Shaping a nanobody against a BrnT family toxin

Our target is a bacterial toxin of the BrnT family. The site we are looking at combines strands bearing aromatic side chains with loops rich in acidic residues and prolines, plus a little of one helix.

The target sequence: MGVRFEWDPPKAAANLRTHRVSFAEAVTVLEDEFALTREDPDAVEEPRFVTLGLSSLGNLLVVVYAYREPDIIRVISAWKANKHQRVLYEEGRS

The starting nanobody: QWQLVESGGGLVQAGGSLRLSCTASGFTFSNYPMGWYRQTAGNEREWVAFIMSSGRTFYADSVKGRFTISRDNAKNTVYLQMNSLKPEDTAVYYCAAIEIKRVPIAHWGQGTPVTVSS

In silico complex, binder last:
Amino acid sequence: MGVRFEWDPPKAAANLRTHRVSFAEAVTVLEDEFALTREDPDAVEEPRFVTLGLSSLGNLLVVVYAYREPDIIRVISAWKANKHQRVLYEEGRS
Amino acid sequence: QWQLVESGGGLVQAGGSLRLSCTASGFTFSNYPMGWYRQTAGNEREWVAFIMSSGRTFYADSVKGRFTISRDNAKNTVYLQMNSLKPEDTAVYYCAAIEIKRVPIAHWGQGTPVTVSS
Repeated sequence: MGVRFEWDPPKAAANLRTHRVSFAEAVTVLEDEFALTREDPDAVEEPRFVTLGLSSLGNLLVVVYAYREPDIIRVISAWKANKHQRVLYEEGRS
Repeated sequence: QWQLVESGGGLVQAGGSLRLSCTASGFTFSNYPMGWYRQTAGNEREWVAFIMSSGRTFYADSVKGRFTISRDNAKNTVYLQMNSLKPEDTAVYYCAAIEIKRVPIAHWGQGTPVTVSS
């Protein structure tokens, strides 16, 4: 257990209203051994990463998070993957 | 087998400059973000600067305008140019390489001490 997860509670609430994904579910994506992670090309103030993976509830999610401090991942947003992203994820599993 | 070796630390007067270097081996250097962190006794490591694989850079507020991170992919080396140094910049400086698999995982060098005297 070397990684801690953080988030801004108002942003988590807004994400749940808008995207119907809780940040508590979103962070379980980071335990998916088949998850696909890339640098976020749109990051401005701090380094960000985007992960596409399955949550513990079986939802395929896109999760955007910041990582700069050691062992801390700060969740920024999360939503369900679209069909193109699902195809990309399934191809990585083969 | 990821190896990072920092160099360039030392003693410098306030207002002075130092350039830190970190040479990497054991991985494809150009594919991964690199960063500099620093640590004082009794505290957690503090992020200083980040350079993405694309070359984009990010800085902690405390060092903006004074420090510059850069990379030379041909030499597998990341640099930190530290200008206008202050006593509060005194720390052990660590190079980090960020392995991007399913989550970002930092790989650390051994550190290079920097002391800024008044």

Nothing here is measured in a lab: the structures are predictions, and every outcome is judged by computer from the modelled interface. Numbering runs sequentially along each chain, with no antibody scheme. Each round makes replacements in the current lead, the best nanobody so far.

Round one is P33K/K101Y. In CDR1, Pro33 rests against the target's Glu39 and Phe49, while Lys101 in CDR3 hydrogen-bonds through its backbone to target Thr37. The modelled interaction gets much weaker. The nanobody can no longer be placed reliably, so we have no new contacts to interpret and cannot divide the blame.

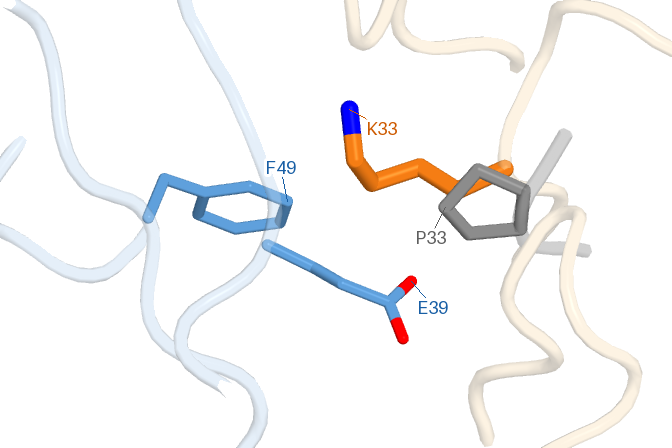
P33K is shown with the old side chain in gray, the new one in orange, and target Glu39 and Phe49 in blue. Each close-up shows one of several predicted models, with close polar atoms joined by dashes; the description keeps to bonds found in a majority of the models.

Round two tries M52Y in CDR2, where methionine lies against target Glu39 and Pro47. The predicted interaction strengthens, and this becomes the current lead. Tyrosine keeps those contacts, reaches target Asp40, and hydrogen-bonds to the backbone of Asp40 and Arg48. Its likely advantage is a rigid ring that both packs and delivers a hydroxyl to the target's main chain.

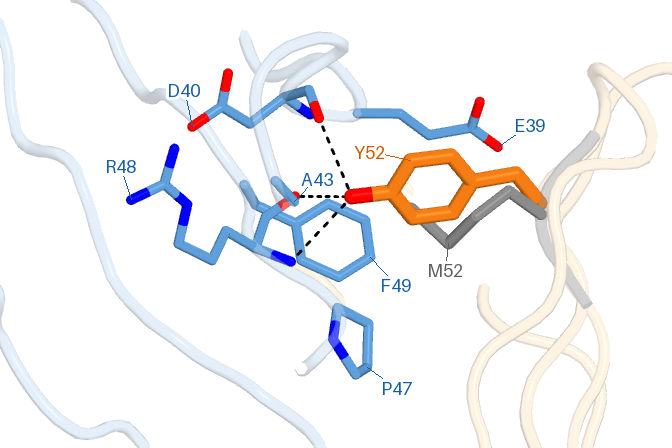
M52Y among target Glu39, Asp40, Pro47 and Arg48.

Next comes R56K/R102G. Arg56 hydrogen-bonds to the target backbone at Pro41 and Ala43, and the backbone of Arg102 bonds to target Thr37. The pair gives a stronger modelled interaction, and both are carried forward. Lys56 preserves arginine's bonds, while Gly102 only grazes the target. Its neighbour Val103 gains contact with target Val3 and a backbone bond to target Leu30. Glycine may let CDR3 settle differently, but neither replacement is tested alone.

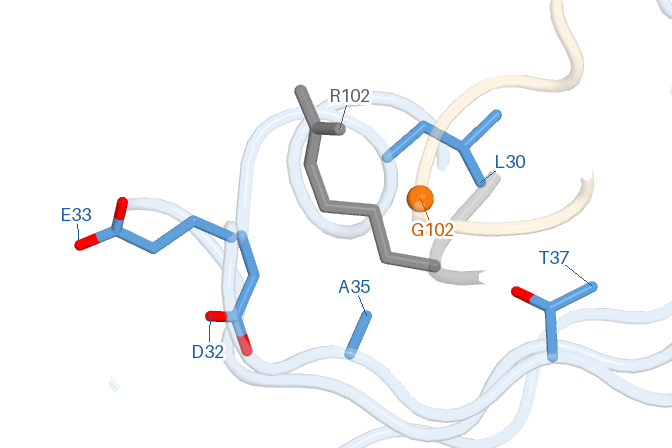
R102G near target Leu30, Asp32, Ala35 and Thr37.

Round four, Y52L/I100L, changes the tyrosine bonded to target Asp40 and Arg48, and an isoleucine touching target Thr37 and Phe49. The modelled interaction weakens. Leu100 retains its partners and adds target Arg38, but Leu52 touches only target Glu39. Losing tyrosine's hydrogen bonds is a plausible cause, though Leu100 may contribute.

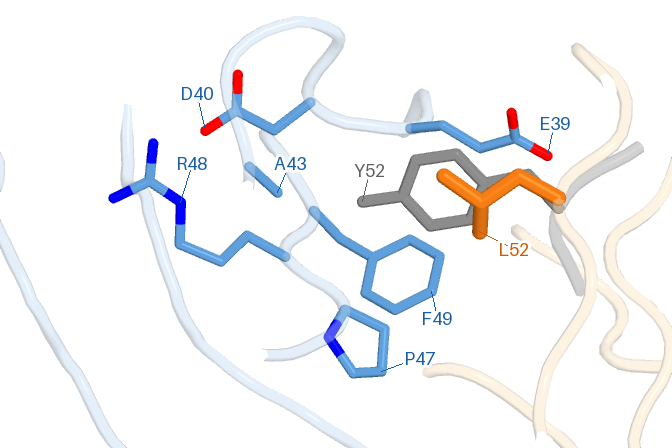
Y52L with target Glu39, Asp40, Pro47 and Arg48.

In round five, P104L replaces a CDR3 proline that sits against target Tyr65 and Tyr67. Predicted strength hardly moves, so the current lead stays. Leucine adds contact with target Phe49, while the nanobody's Val103 loses its backbone bond to target Leu30. Gains and losses may cancel.

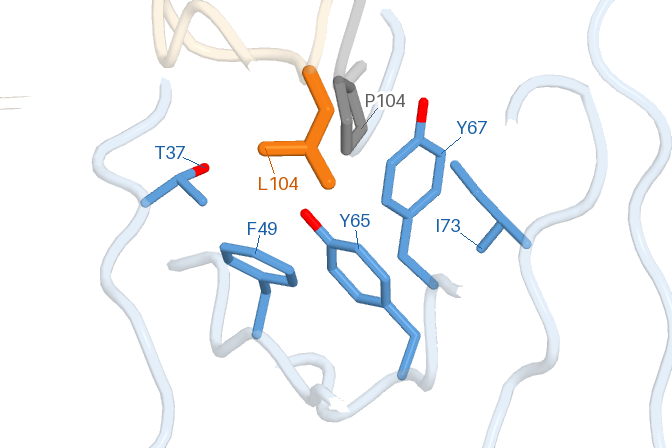
P104L beside target Phe49, Tyr65 and Tyr67.

Round six is F58L. This CDR2 phenylalanine lies along the target loop at Ala43, Val44, Glu46 and Pro47. The result is a weaker modelled interaction. Leucine loses Glu46 from that set, which suggests that it covers the loop less well than a broad ring does.

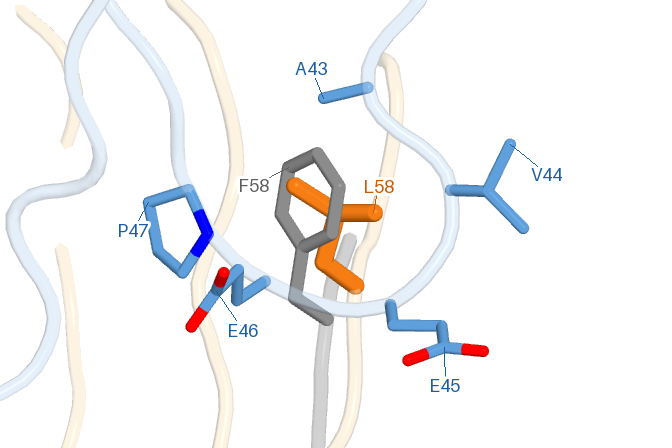
F58L along the target loop from Ala43 to Pro47.

With I105K, round seven changes a CDR3 residue that just brushes target Tyr67. The computed interaction is about as strong as before, and we keep isoleucine. Lysine finds no lasting partner, so this side chain probably matters little to the interface.

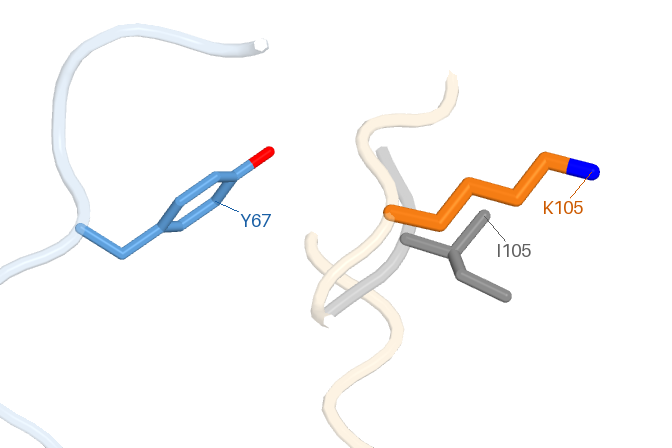
I105K and target Tyr67.

Round eight moves next door to A106L, where alanine has only glancing contact with target Tyr67 and Pro70. Modelled strength is essentially unchanged, as is the current lead. Leucine does pack against both residues, a reminder that extra contact need not bring a benefit.

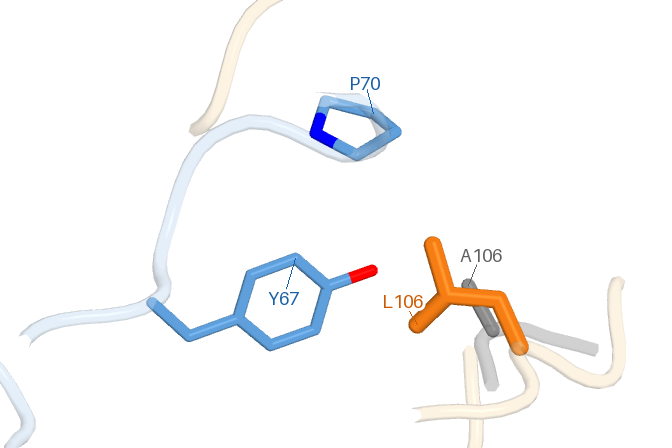
A106L next to target Tyr67 and Pro70.

Round nine combines F50V/Y52N. Phe50 touches target Pro47 and Phe49, beside Tyr52 with its bonds to the target backbone. The predicted interaction becomes far weaker. Valine keeps only target Pro47, and asparagine only target Glu39, without the hydrogen bonds. Shrinking both aromatics probably leaves this patch underfilled, although we cannot separate their effects.

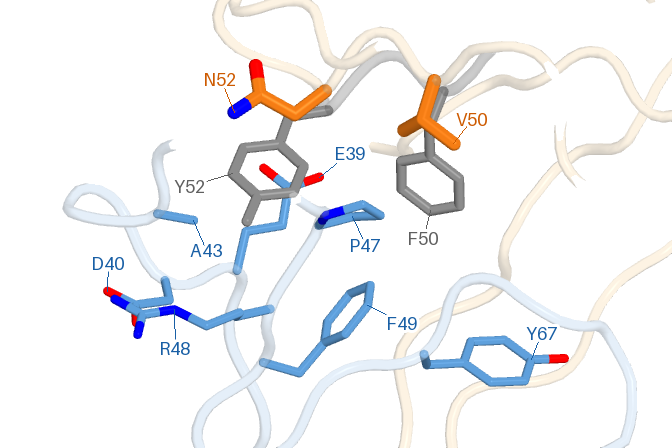
F50V/Y52N facing target Glu39, Asp40, Pro47 and Phe49.

Round ten tries I100F, at the isoleucine resting on target Thr37 and Phe49. The modelled interaction gets stronger, and Phe100 joins the current lead. The ring holds those contacts and extends to target Tyr65, apparently filling this aromatic patch better. In CDR2, Tyr52 also gains target Phe49, and the backbone of Ser54 bonds to target Glu39.

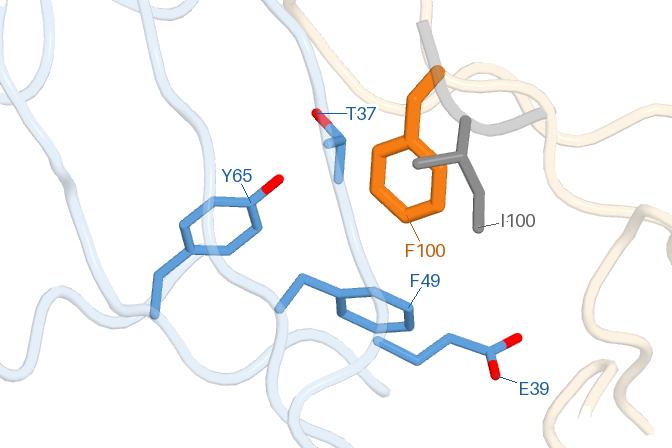
I100F among target Thr37, Phe49 and Tyr65.

In round eleven, F100Y adds a hydroxyl to that ring, which touches target Thr37, Phe49 and Tyr65. This weakens the predicted interaction, so phenylalanine stays. Tyrosine loses the contact with target Tyr65, perhaps because accommodating a polar tip shifts the ring.

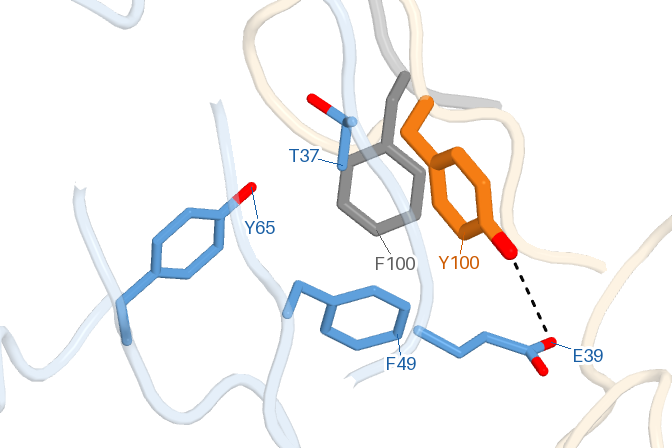
F100Y with target Thr37, Phe49 and Tyr65.

Round twelve takes P33K alone. In the current lead, Pro33 leans on target Phe49. We get a much weaker modelled interaction, even though lysine retains that contact and forms a salt bridge with target Glu39. The contacts do not explain this. Proline may support the shape of CDR1, or burying a charge here may be costly.

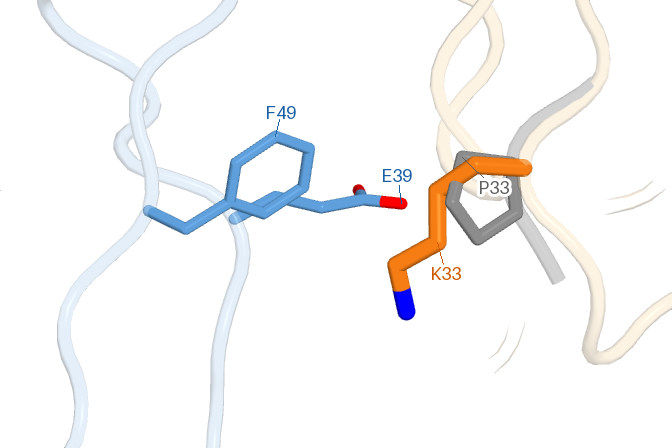
P33K beside target Glu39 and Phe49.

Round thirteen is S53I, at a serine that hydrogen-bonds to target Glu39 through both side chain and backbone. The predicted interaction holds level, and serine is retained. Isoleucine keeps the backbone bond and substitutes packing for the other, so the hydroxyl seems dispensable.

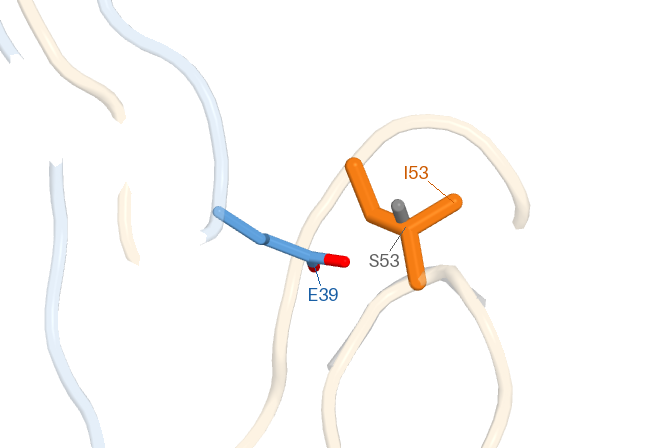
S53I next to target Glu39.

For round fourteen we have K56M/Y59H. Lys56 bonds to the backbone of target Pro41 and Ala43, while Tyr59 scarcely reaches target Glu45. There is no clear change in modelled strength, and neither is adopted. Methionine trades the bonds for packing on target Pro41, and histidine makes no consistent contact. Lysine's bonds therefore look replaceable.

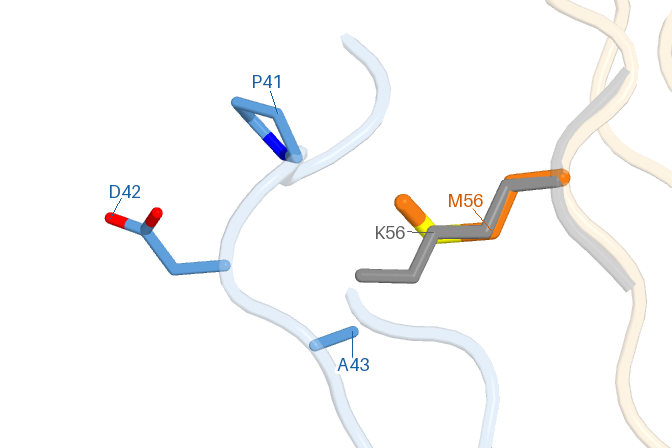
K56M near target Pro41, Asp42 and Ala43.

Round fifteen, F58I, returns to the ring spanning target Ala43, Val44, Glu46 and Pro47. The modelled interaction weakens greatly. Isoleucine gains target Glu45 but loses Ala43. Nearby in CDR2, Tyr52 leaves target Pro47, and Ser54 and Lys56 lose their bonds to target Glu39 and Ala43, respectively. Together with the leucine result, this suggests that a flat ring seats CDR2 better than a branched aliphatic side chain.

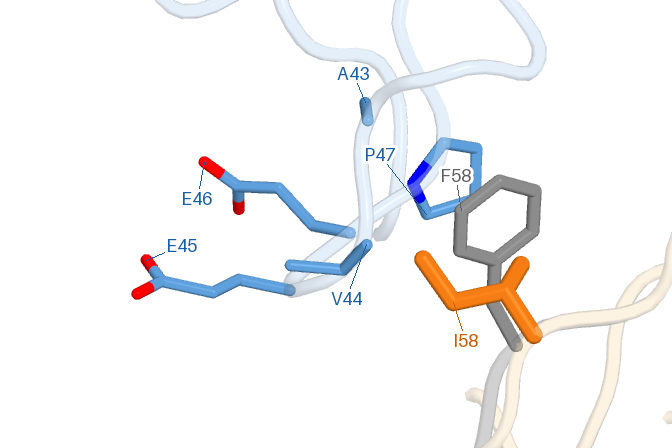
F58I against the target loop from Ala43 to Pro47.

Round sixteen is F50Y/I98W. Phe50 contacts target Pro47 and Phe49, and Ile98 in CDR3 contacts target Tyr67. The computed interaction comes out far weaker. Both new residues keep those partners, and Tyr50 even bonds to the backbone of target Tyr67. However, the nanobody's Tyr52 loses target Phe49, and its Phe100 loses target Tyr65. Extra bulk at either position may be displacing the neighbours.

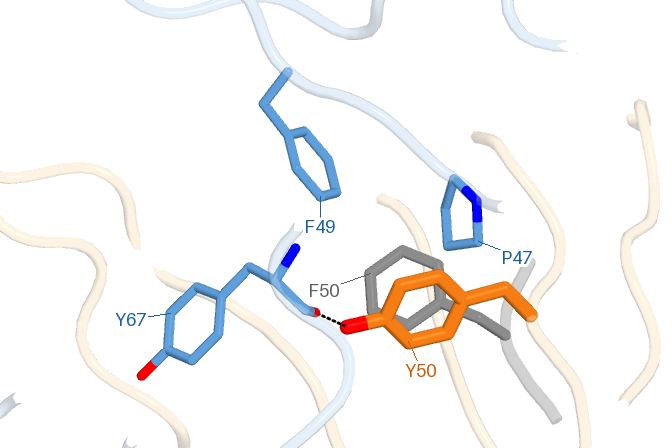
F50Y with target Pro47, Phe49 and Tyr67.

The best design overall is thus the one from round ten, carrying M52Y/R56K/I100F/R102G. Its interface is confidently predicted, and its modelled interaction is much stronger than the starting nanobody's.

Its sequence: QWQLVESGGGLVQAGGSLRLSCTASGFTFSNYPMGWYRQTAGNEREWVAFIYSSGKTFYADSVKGRFTISRDNAKNTVYLQMNSLKPEDTAVYYCAAIEFKGVPIAHWGQGTPVTVSS

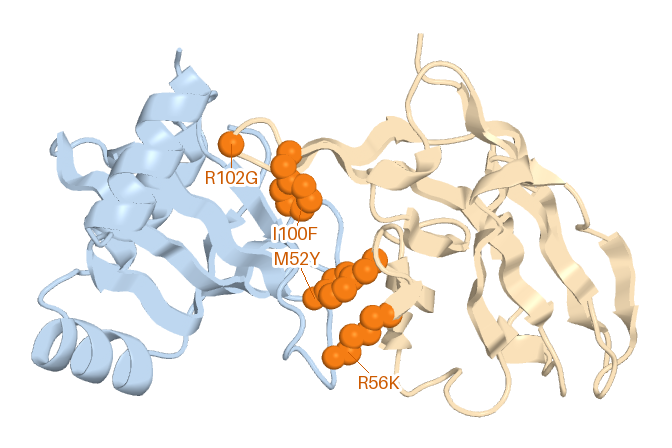
The whole final complex, with the target in pale blue, the nanobody in pale orange, and side chains that differ from the start as orange spheres.

So what does this target want? The predictions favor well-fitted aromatics around its Pro47, Phe49 and Tyr65. On the nanobody, that means tyrosine at 52, where the hydroxyl can reach the target backbone, phenylalanine at 58 to cover the acidic loop, and phenylalanine at 100 for the aromatic patch. They also favor keeping Pro33 and, on the evidence of paired replacements only, Phe50, Ile98 and the combination of Lys56 with Gly102. The framework's Tyr37, Trp47, Lys64 and Trp108 make contacts too, though their importance is untested.

Nanobody positions 53, 56, 59 and 104 to 106 tolerate other side chains with little predicted change. The predictions argue against lysine at 33, branched aliphatics at 58, a hydroxyl on the ring at 100, combinations that shrink 52, and enlarging 50 and 98 together. Here, a new hydrogen bond or salt bridge seems to help only when the side chain carrying it also fits.